# Shaping an antibody against prostaglandin E synthase 3

A tryptophan on a loop of prostaglandin E synthase 3 marks this binding site, with a phenylalanine close by and acidic residues around the pair. The binder is an antibody Fv. Nothing here is measured in a lab: the structures are computed, and each effect is judged from how a prediction rates the interface.

Target sequence: LFRQHARTLWYDRPKYVFMEFCVEDSTDVHVLIEDHRIVFSCKNADGVELYNEIEFYAKVNSKDSQDKRSCRSITCFVRKWKEKVAWPRLTKEDIKPVWLSVDFDNWRDWEGDEEMELAHVEHYAELLKKVSTKKPPPAMDDLDDDSDS

Starting antibody: VH: DVQLQESGPSLVKPSQTLSLTCSVTGDSVSSNGWSWIRKFPGNRLEYMGYVYNAGSTYYNPSLKSRISITRDTSKNQYYLDLNSVTTEDTATYYCANLRLDYWGQGTLVTVSA VL: DIVLTQSPATLSVTPGNSVSLSCRASQSVINRLHWYQQKSHESPRLLIKAASERVSGIPSRFSGSGSGTDFTLSINSVETEDFGMYFCQQGFTDLMTFGGGTKLEIK

In silico complex, binder last:
């Protein structure tokens, strides 16, 4: 209605939601990550102002979130408040903006891994009862191993 | 290795619902996203939509009023329902994963009276 | 919709020669452009992902280049098994789209 939007890609992992604002050679970049929303603004290479505001599906930990800029885009690492809960969408409302898409190249359904992890944790806890002590289950990698993609 | 196989009728009459099943082996239906694509006579490919985690879906806007993609995790299958078909829906239908790097063999569905 | 325009529509080549196939996007897809081969009576086979990344098991004579709107698939020293249809596909938007294809045929 008034502002142009940056094309935005997203995917999630157990601890983070990853977002990429696809703007080359941006200037005046501002990223505000709050517990329930993110606000992004910049100027593109032609000096056109771009503005995105997204209310998150669920609460995030804004203090543990960060953004990084490259010549090709701005990438945000948004720390989930409740870990290991897969987001079915980025947005609070089930209305998808036309400028927002799943990052298919990096997408992975890890939710089955959580069920596998829980079953493994329960088995390990059972073995510990036979030995005499309860200990925390072995740490499983909460950050996706494919983050280097 | 992931394998996908389409199944369903090869002939559907106009105004009926085309219903196809994709059987997945080598991966859990709940652990990936899944797509339907069709190829028309004349080699035009059209992306139809996907279903992914927690059952979230996306549908091609040109099909949105007629298409439904669902899954059944207990059977390790996902499905395409396309309502109110016409002869223009005649195509080879493919299931594939979300990234489109694993495809089924395709099934030709002809819509004719 | 992002329109992908492939050229040429048909490319006739003698085995052993090299070819280049073009895909042009109506707007930038950054590097989210993928190439597929489809032979008669087969399903599409992914060759190149993300503009230039050859998929495991794809012969090294296939390579991809480009970004933004202009993309090229190159086949060095075409072999008889390479004849068939080639499609580009963009995965930048949820409405993924395909090019119209280039038919590679024996001269």
């Amino acid at each position: 209605l008034f502002r142009q939007h940056a094309r935005t890609l997203w995917y999630d992992r157990p601890k983070y939601v990853f977002m990429e604002f696809c703007v080359e050679d941006s200037t005046d970049v501002h990223v505000l990550i709050e517990d329930h929303r993110i606000v992004f603004s910049c100027k593109n290479a032609d000096g056109v102002e771009l503005y995105n505001e997204i209310e998150f599906y669920a609460k995030v930990n804004s203090k543990d979130s960060q953004d990084k800029r490259s010549c090709r885009s701005i990438t945000c690492f948004v720390r989930k408040w409740k870990e290991k809960v897969a987001w079915p969408r980025l947005t609070k409302e089930d209305i998808k903006p036309v400028w927002l898409s799943v990052d298919f190249d990096n997408w992975r359904d890890w939710e089955g891994d959580e069920e596998m992890e829980l079953a493994h944790v329960e088995h390990y806890a059972e073995l510990l009862k036979k030995v005499s002590t309860k200990k925390p289950p072995p740490a499983m990698d909460d950050l996706d191993d494919d983050s280097d993609s | 290795d992931v394998q996908l196989q389409e199944s369903g009728p090869s002939l559907v009459k106009p105004s009926q619902t085309l219903s196809l099943t994709c059987s997945v082996t080598g991966d859990s239906v709940s652990s990936n996203g899944w797509s339907w694509i069709r190829k028309f006579p004349g080699n035009r490919l059209e992306y139809m939509g996907y279903v992914y985690n927690a059952g979230s879906t996306y549908y091609n806007p040109s099909l949105k009023s007629r298409i439904s993609i669902t899954r059944d995790t207990s059977k390790n299958q996902y499905y395409l329902d396309l309502n109110s078909v016409t002869t223009e829906d005649t195509a080879t239908y493919y299931c594939a994963n979300l990234r489109l790097d694993y495809w089924g063999q395709g099934t030709l569905v002809t819509v004719s009276a | 919709d992002i329109v992908l325009t492939q050229s040429p529509a048909t490319l006739s080549v003698t085995p052993g020669n090299s070819v280049s196939l073009s895909c042009r996007a109506s707007q930038s897809v950054i590097n989210r452009l993928h190439w597929y081969q489809q032979k008669s009576h087969e399903s599409p086979r992914l060759l190149i992902k993300a503009a230039s990344e050859r998929v495991s098991g794809i012969p090294s004579r296939f390579s991809g280049s480009g970004s933004g709107t202009d993309f090229t698939l190159s086949i060095n020293s075409v072999e008889t098994e390479d004849f068939g249809m080639y499609f580009c596909q963009q995965g930048f938007t949820d409405l993924m789209t395909f090019g119209g294809g280039t038919k590679l045929e024996i001269k």

Numbering runs sequentially along each chain, not by an antibody scheme. At the start, heavy-chain N32, Y52, N53 and L98 surround target W107, while heavy-chain Y50 and L98 and light-chain M96 meet target F104. Light-chain R32 and D94 form salt bridges. This design is the current lead until a variant improves on it.

## The heavy-chain CDR2 loop and its surroundings

What does heavy-chain A54T do?

Predicted affinity is much higher, and this variant becomes the current lead. Alanine only grazes target P88 and E111, whereas threonine rests against target A86, W87 and P88, probably filling space beside that loop. Elsewhere, heavy-chain S31 gains a backbone hydrogen bond with target W110, and heavy-chain Y52 bonds to target D12. The gain comes despite heavy-chain D27 approaching the like-charged target E111.

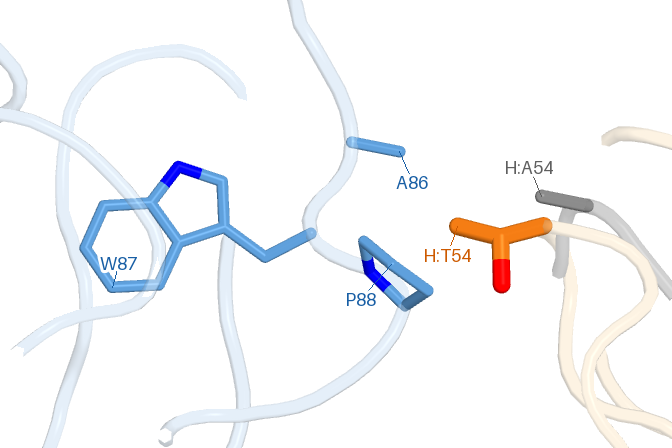
Heavy-chain A54T beside target A86, W87 and P88, with the old side chain gray, the new one orange and target residues blue. Only one of the repeated predictions is pictured each time, with dashes for its possible hydrogen bonds; the discussion ignores those that don't recur across predictions.

How does heavy-chain G33F + light-chain D94Y fare?

Predicted affinity is far lower, and the complex cannot be placed reliably. In the current lead, light-chain D94 in CDR3 forms a salt bridge with target K96 and hydrogen bonds with target S101 and V102. Tyrosine lacks its charge. Phenylalanine may also crowd the spot where heavy-chain G33 brushes target W107, so either mutation could be responsible.

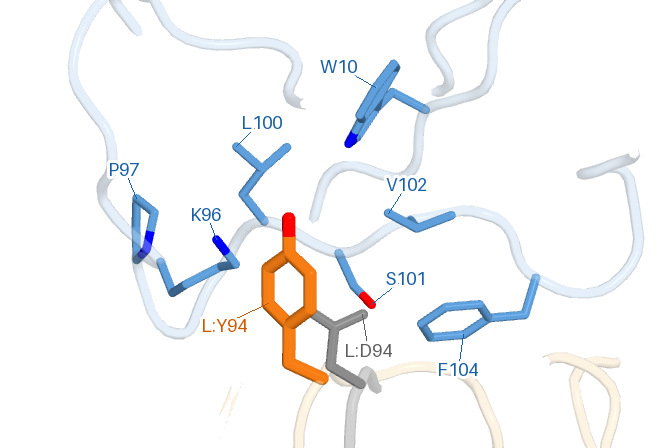
Light-chain D94Y near target K96, S101 and V102.

What happens with heavy-chain Y52M?

Predicted affinity is about the same. Tyrosine lies against target W10, V102 and W107 and hydrogen-bonds to D12 and W107. Methionine keeps only the packing against W107, while light-chain T93 gains contact with target R7. The aromatic ring seems dispensable, though the current lead keeps its tyrosine.

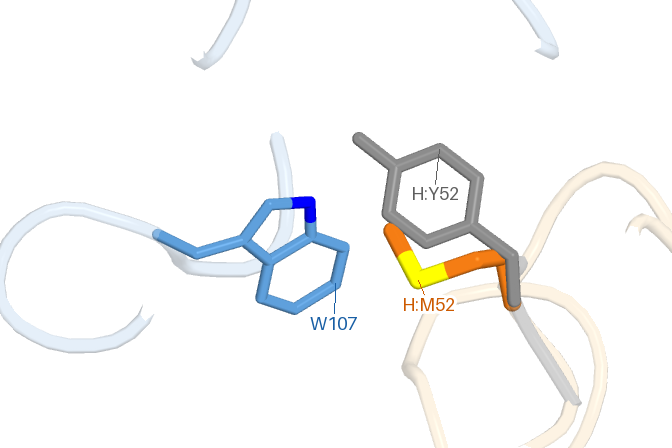
Heavy-chain Y52M at target W107, with the old binder laid onto the new pose.

What about heavy-chain Y52W + L98G + light-chain F92Y?

This variant has much lower predicted affinity. Heavy-chain L98 in CDR3 spans target F104 and W107, but glycine hardly reaches F104. Heavy-chain W52 loses the tyrosine's hydrogen bonds, light-chain Y92 loses target L9, and the backbone bond to target W110 disappears. Removing leucine plausibly leaves a hydrophobic gap, though its share of the loss is unknown.

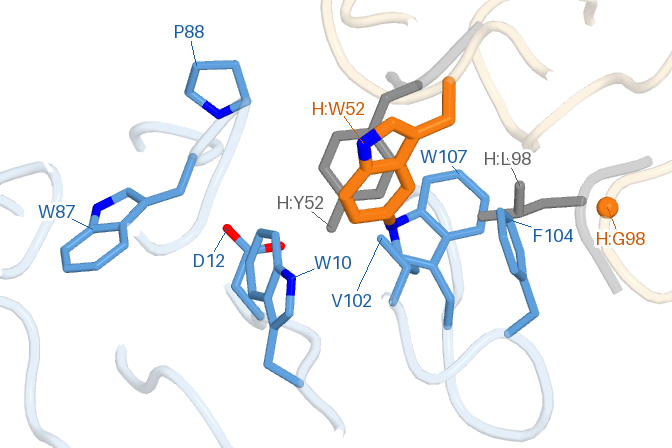
Heavy-chain Y52W + L98G near target V102, F104 and W107.

What follows from heavy-chain Y52F + light-chain R32N?

Predicted affinity comes out far lower. Phenylalanine preserves aromatic packing but has no hydroxyl for hydrogen bonding. Light-chain R32 in CDR1 pairs with target E20, D103 and D105, whereas the short, neutral asparagine merely skims target L9. Leaving that acidic cluster without its positive partner is a likely cost, although the bond to target W110 also goes.

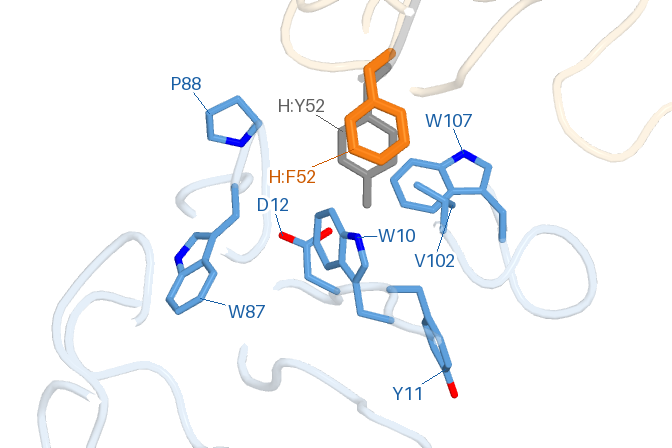
Heavy-chain Y52F among target W10, P88, V102 and W107.

## Around the target's aromatic pair and acidic cluster

How does the design respond to heavy-chain Y50W + R99E + light-chain T93Q?

Its predicted affinity is much lower, with no dependable arrangement to inspect. In the current lead, heavy-chain Y50 bonds to target K96 and contacts F104, heavy-chain R99 leans on target W107, and light-chain T93 makes only glancing contacts. Glutamate might seem a better neighbor than arginine for target R108, but any such benefit fails to show in this combination.

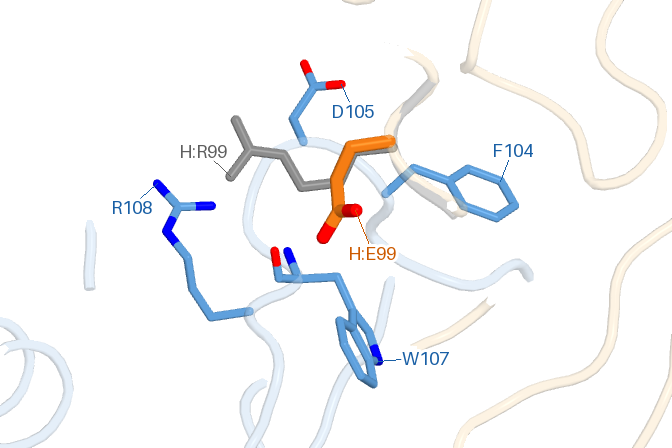
Heavy-chain R99E near target W107 and R108, with the variant laid onto the earlier design's pose.

What comes of heavy-chain S31V + light-chain I30F + R32T?

The result is far lower predicted affinity and an uncertain binding position. Heavy-chain S31 normally holds the backbone of target W110, and light-chain I30 sits loosely by target C22 and E24. Threonine cannot replace the salt bridges of light-chain R32, which again suggests that this charge matters, without isolating it.

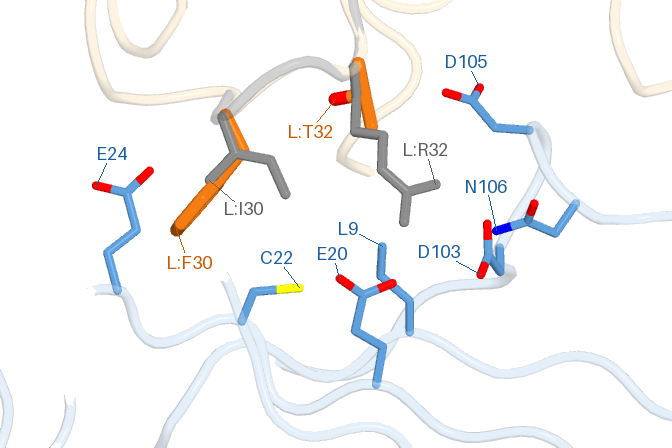
Light-chain R32T + I30F near target E20, C22, E24, D103 and D105, overlaid on the earlier design's pose.

What does heavy-chain Y52W do alone?

Predicted affinity is lower. Tryptophan contacts target W10, P88, V102 and W107, yet gives up the hydrogen bonds to D12 and W107. Heavy-chain S31 also loses its bond with target W110. The larger ring may shift the heavy chain enough to outweigh some new light-chain contacts.

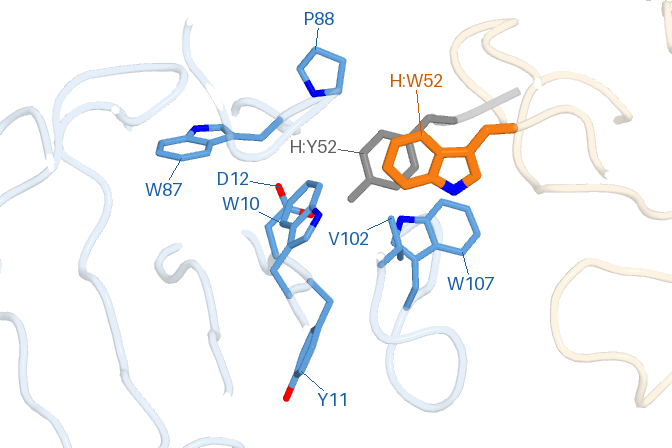
Heavy-chain Y52W among target W10, D12, P88, V102 and W107.

Where does light-chain I30H + H34E + M96W leave the design?

Predicted affinity ends up much lower, and the new contacts cannot be trusted. Beforehand, light-chain H34 hydrogen-bonds to target D105, light-chain M96 meets target F104, and light-chain I30 is peripheral. Glutamate could repel D105, and tryptophan could be too bulky beside F104, but neither explanation is tested separately.

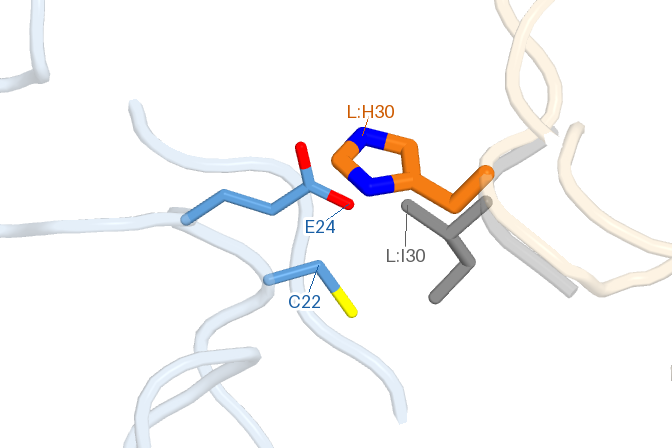
Light-chain I30H beside target C22 and E24, overlaid on the earlier design's pose.

How does heavy-chain Y52V + light-chain D94K turn out?

It has far lower predicted affinity and no well-defined placement. Lysine replaces the acidic partner of target K96 with a like charge, while valine offers less reach than tyrosine toward target W10, V102 and W107. Charge reversal is a plausible cause, as both variants that replace light-chain D94 fare badly, though each carries another mutation.

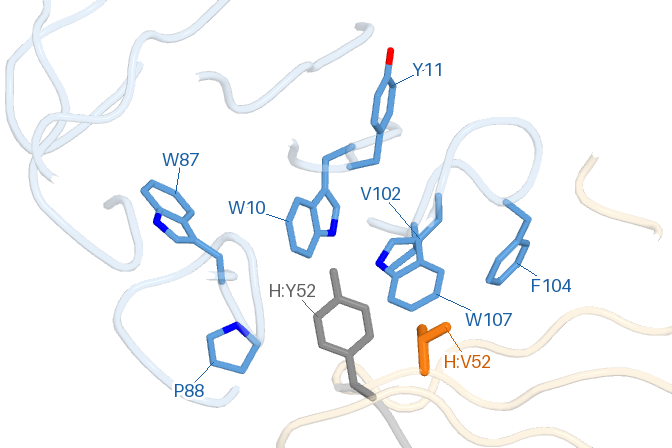
Heavy-chain Y52V near target W10, V102 and W107.

What is the effect of heavy-chain S31N + L98I?

Predicted affinity is much lower. Asparagine loses the serine's backbone bond with target W110 and its contact with E111. Isoleucine keeps target F104 but loses W107, perhaps because it branches closer to the backbone than leucine. Even chemically mild mutations can together disturb a close fit.

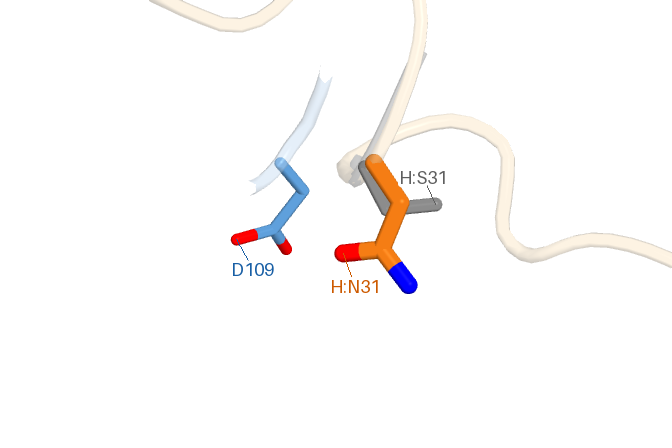
Heavy-chain S31N near target D109, with the old binder laid onto the new pose.

## The light-chain loops and heavy-chain CDR2

What does light-chain R32I + F92R bring?

It brings far lower predicted affinity, and the modelled complex is unreliable. Isoleucine cannot pair with target E20, D103 and D105 as arginine does. Light-chain F92 in CDR3 normally covers target R7, L9 and C22, so an arginine there would put positive charge beside R7. Both mutations look poorly matched to their surroundings.

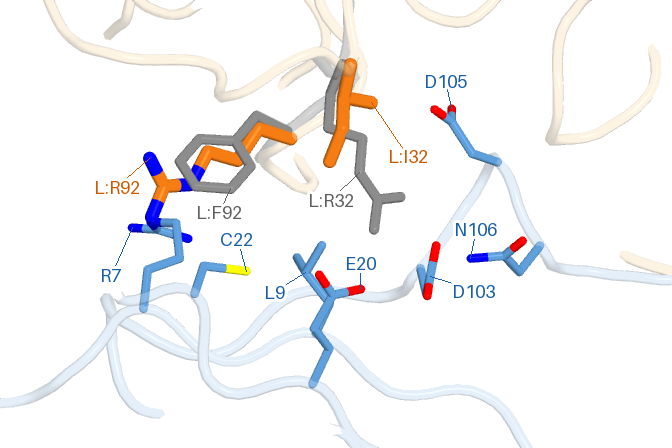
Light-chain R32I + F92R near target R7, L9, E20, D103 and D105, overlaid on the earlier design's pose.

How about light-chain N31D + T93V?

Predicted affinity is essentially unchanged, so neither mutation is kept. Light-chain N31 has no steady target contact, and aspartate brings a negative charge near target D105. Valine turns the threonine's faint touch on target R7 into packing. These effects may cancel, or both may be small.

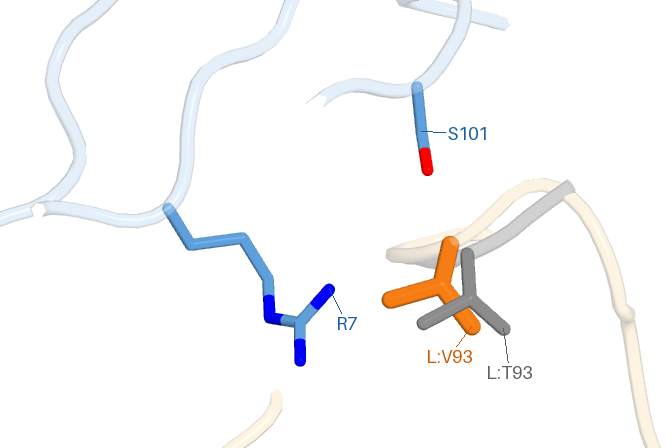
Light-chain T93V beside target R7 and S101.

What happens with heavy-chain Y52R + light-chain A50V?

Predicted affinity is higher, and both mutations join heavy-chain A54T in the current lead. Arginine keeps contact with target W10, forms a salt bridge with D12 and hydrogen-bonds to the backbones of W87 and P88, giving up the tyrosine's contacts with V102 and W107. In light-chain CDR2, valine presses against target D105, which alanine scarcely reaches. Either mutation could supply the gain, which comes even though heavy-chain Y50 loses its bond to target K96.

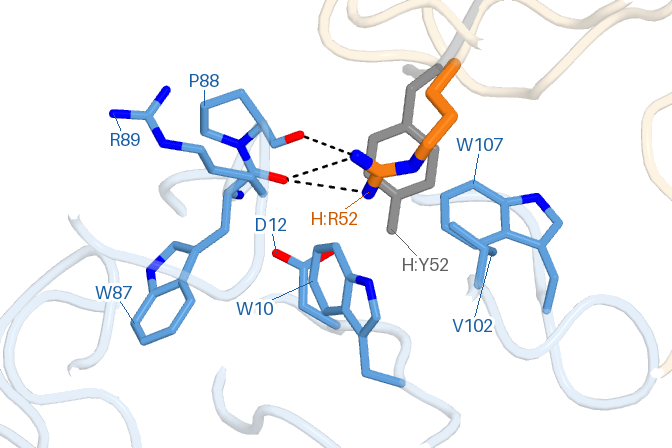
Heavy-chain Y52R among target W10, D12, W87 and P88.

What comes of light-chain E53T + G91N + M96Q?

This variant has higher predicted affinity and becomes the current lead, with all three mutations retained. Glycine in CDR3 only brushes target F104, whereas asparagine lies against it and hydrogen-bonds to target D105. Glutamine preserves the methionine's contact with F104, and light-chain position 53 has no steady target contact before or after. The contacts suggest G91N as the main contributor, but no variant tests it alone.

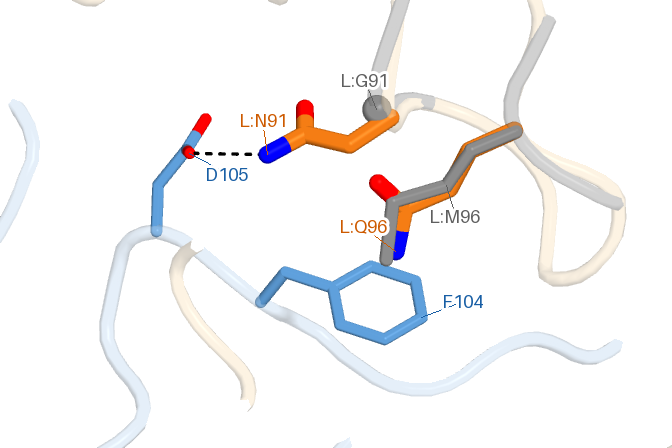
Light-chain G91N + M96Q beside target F104 and D105.

How does heavy-chain T54L + light-chain F92R fare?

Predicted affinity is much lower. Leucine keeps target A86 and P88 and adds W87. Arginine, however, loses the phenylalanine's contacts with target L9 and C22 and sits near the positive R7. The salt bridge to target D12 also goes, as do the hydrogen bonds from heavy-chain S31 and N32 to target W110 and W107. Repulsion may unsettle the interface, though the larger leucine could contribute.

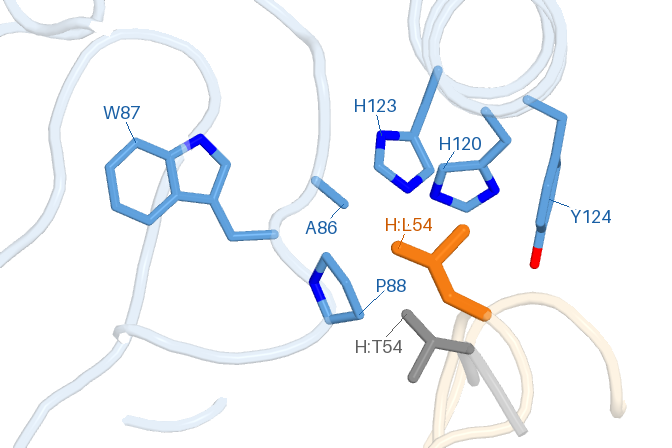
Heavy-chain T54L beside target A86, W87 and P88.

## The whole interface

The best design carries heavy-chain Y52R + A54T and light-chain A50V + E53T + G91N + M96Q. Its predicted affinity is much higher than that of the starting antibody, and its interface is modelled with confidence.

Final antibody: VH: DVQLQESGPSLVKPSQTLSLTCSVTGDSVSSNGWSWIRKFPGNRLEYMGYVRNTGSTYYNPSLKSRISITRDTSKNQYYLDLNSVTTEDTATYYCANLRLDYWGQGTLVTVSA VL: DIVLTQSPATLSVTPGNSVSLSCRASQSVINRLHWYQQKSHESPRLLIKVASTRVSGIPSRFSGSGSGTDFTLSINSVETEDFGMYFCQQNFTDLQTFGGGTKLEIK

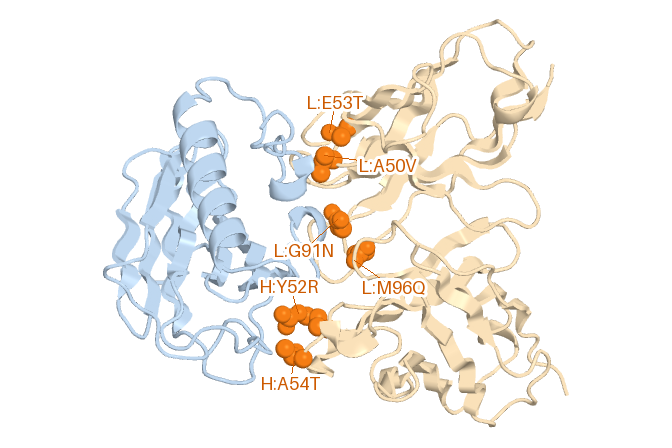
The whole final complex, with the target pale blue, the binder pale orange and side chains that differ from the start as orange spheres.

The predictions favor a binder that encloses target F104 and W107 and matches the charges around them. Heavy-chain L98 spans both rings, supported by heavy-chain Y50 and R99. Light-chain N91 and Q96 show that polar side chains can also lie against F104. The acidic cluster of target E20, D103 and D105 appears to want a long, positive side chain at light-chain 32, with hydrogen-bonding partners at light-chain 34 and 91. Target K96 suits an acid at light-chain 94, and the patch of target R7, L9 and C22 suits phenylalanine at light-chain 92.

Beside target A86 to P88, threonine at heavy-chain 54 is the only gain traced to a single mutation. Heavy-chain 52 accepts tyrosine or methionine, and arginine there reaches target D12 in the best design. Tryptophan at that position lowers predicted affinity. The backbone bond between heavy-chain S31 and target W110 also seems worth preserving, since its loss repeatedly accompanies poorer results.

The predictions disfavor combinations that remove the charge of light-chain R32 or D94, shrink or reshape heavy-chain L98, or place arginine beside target R7.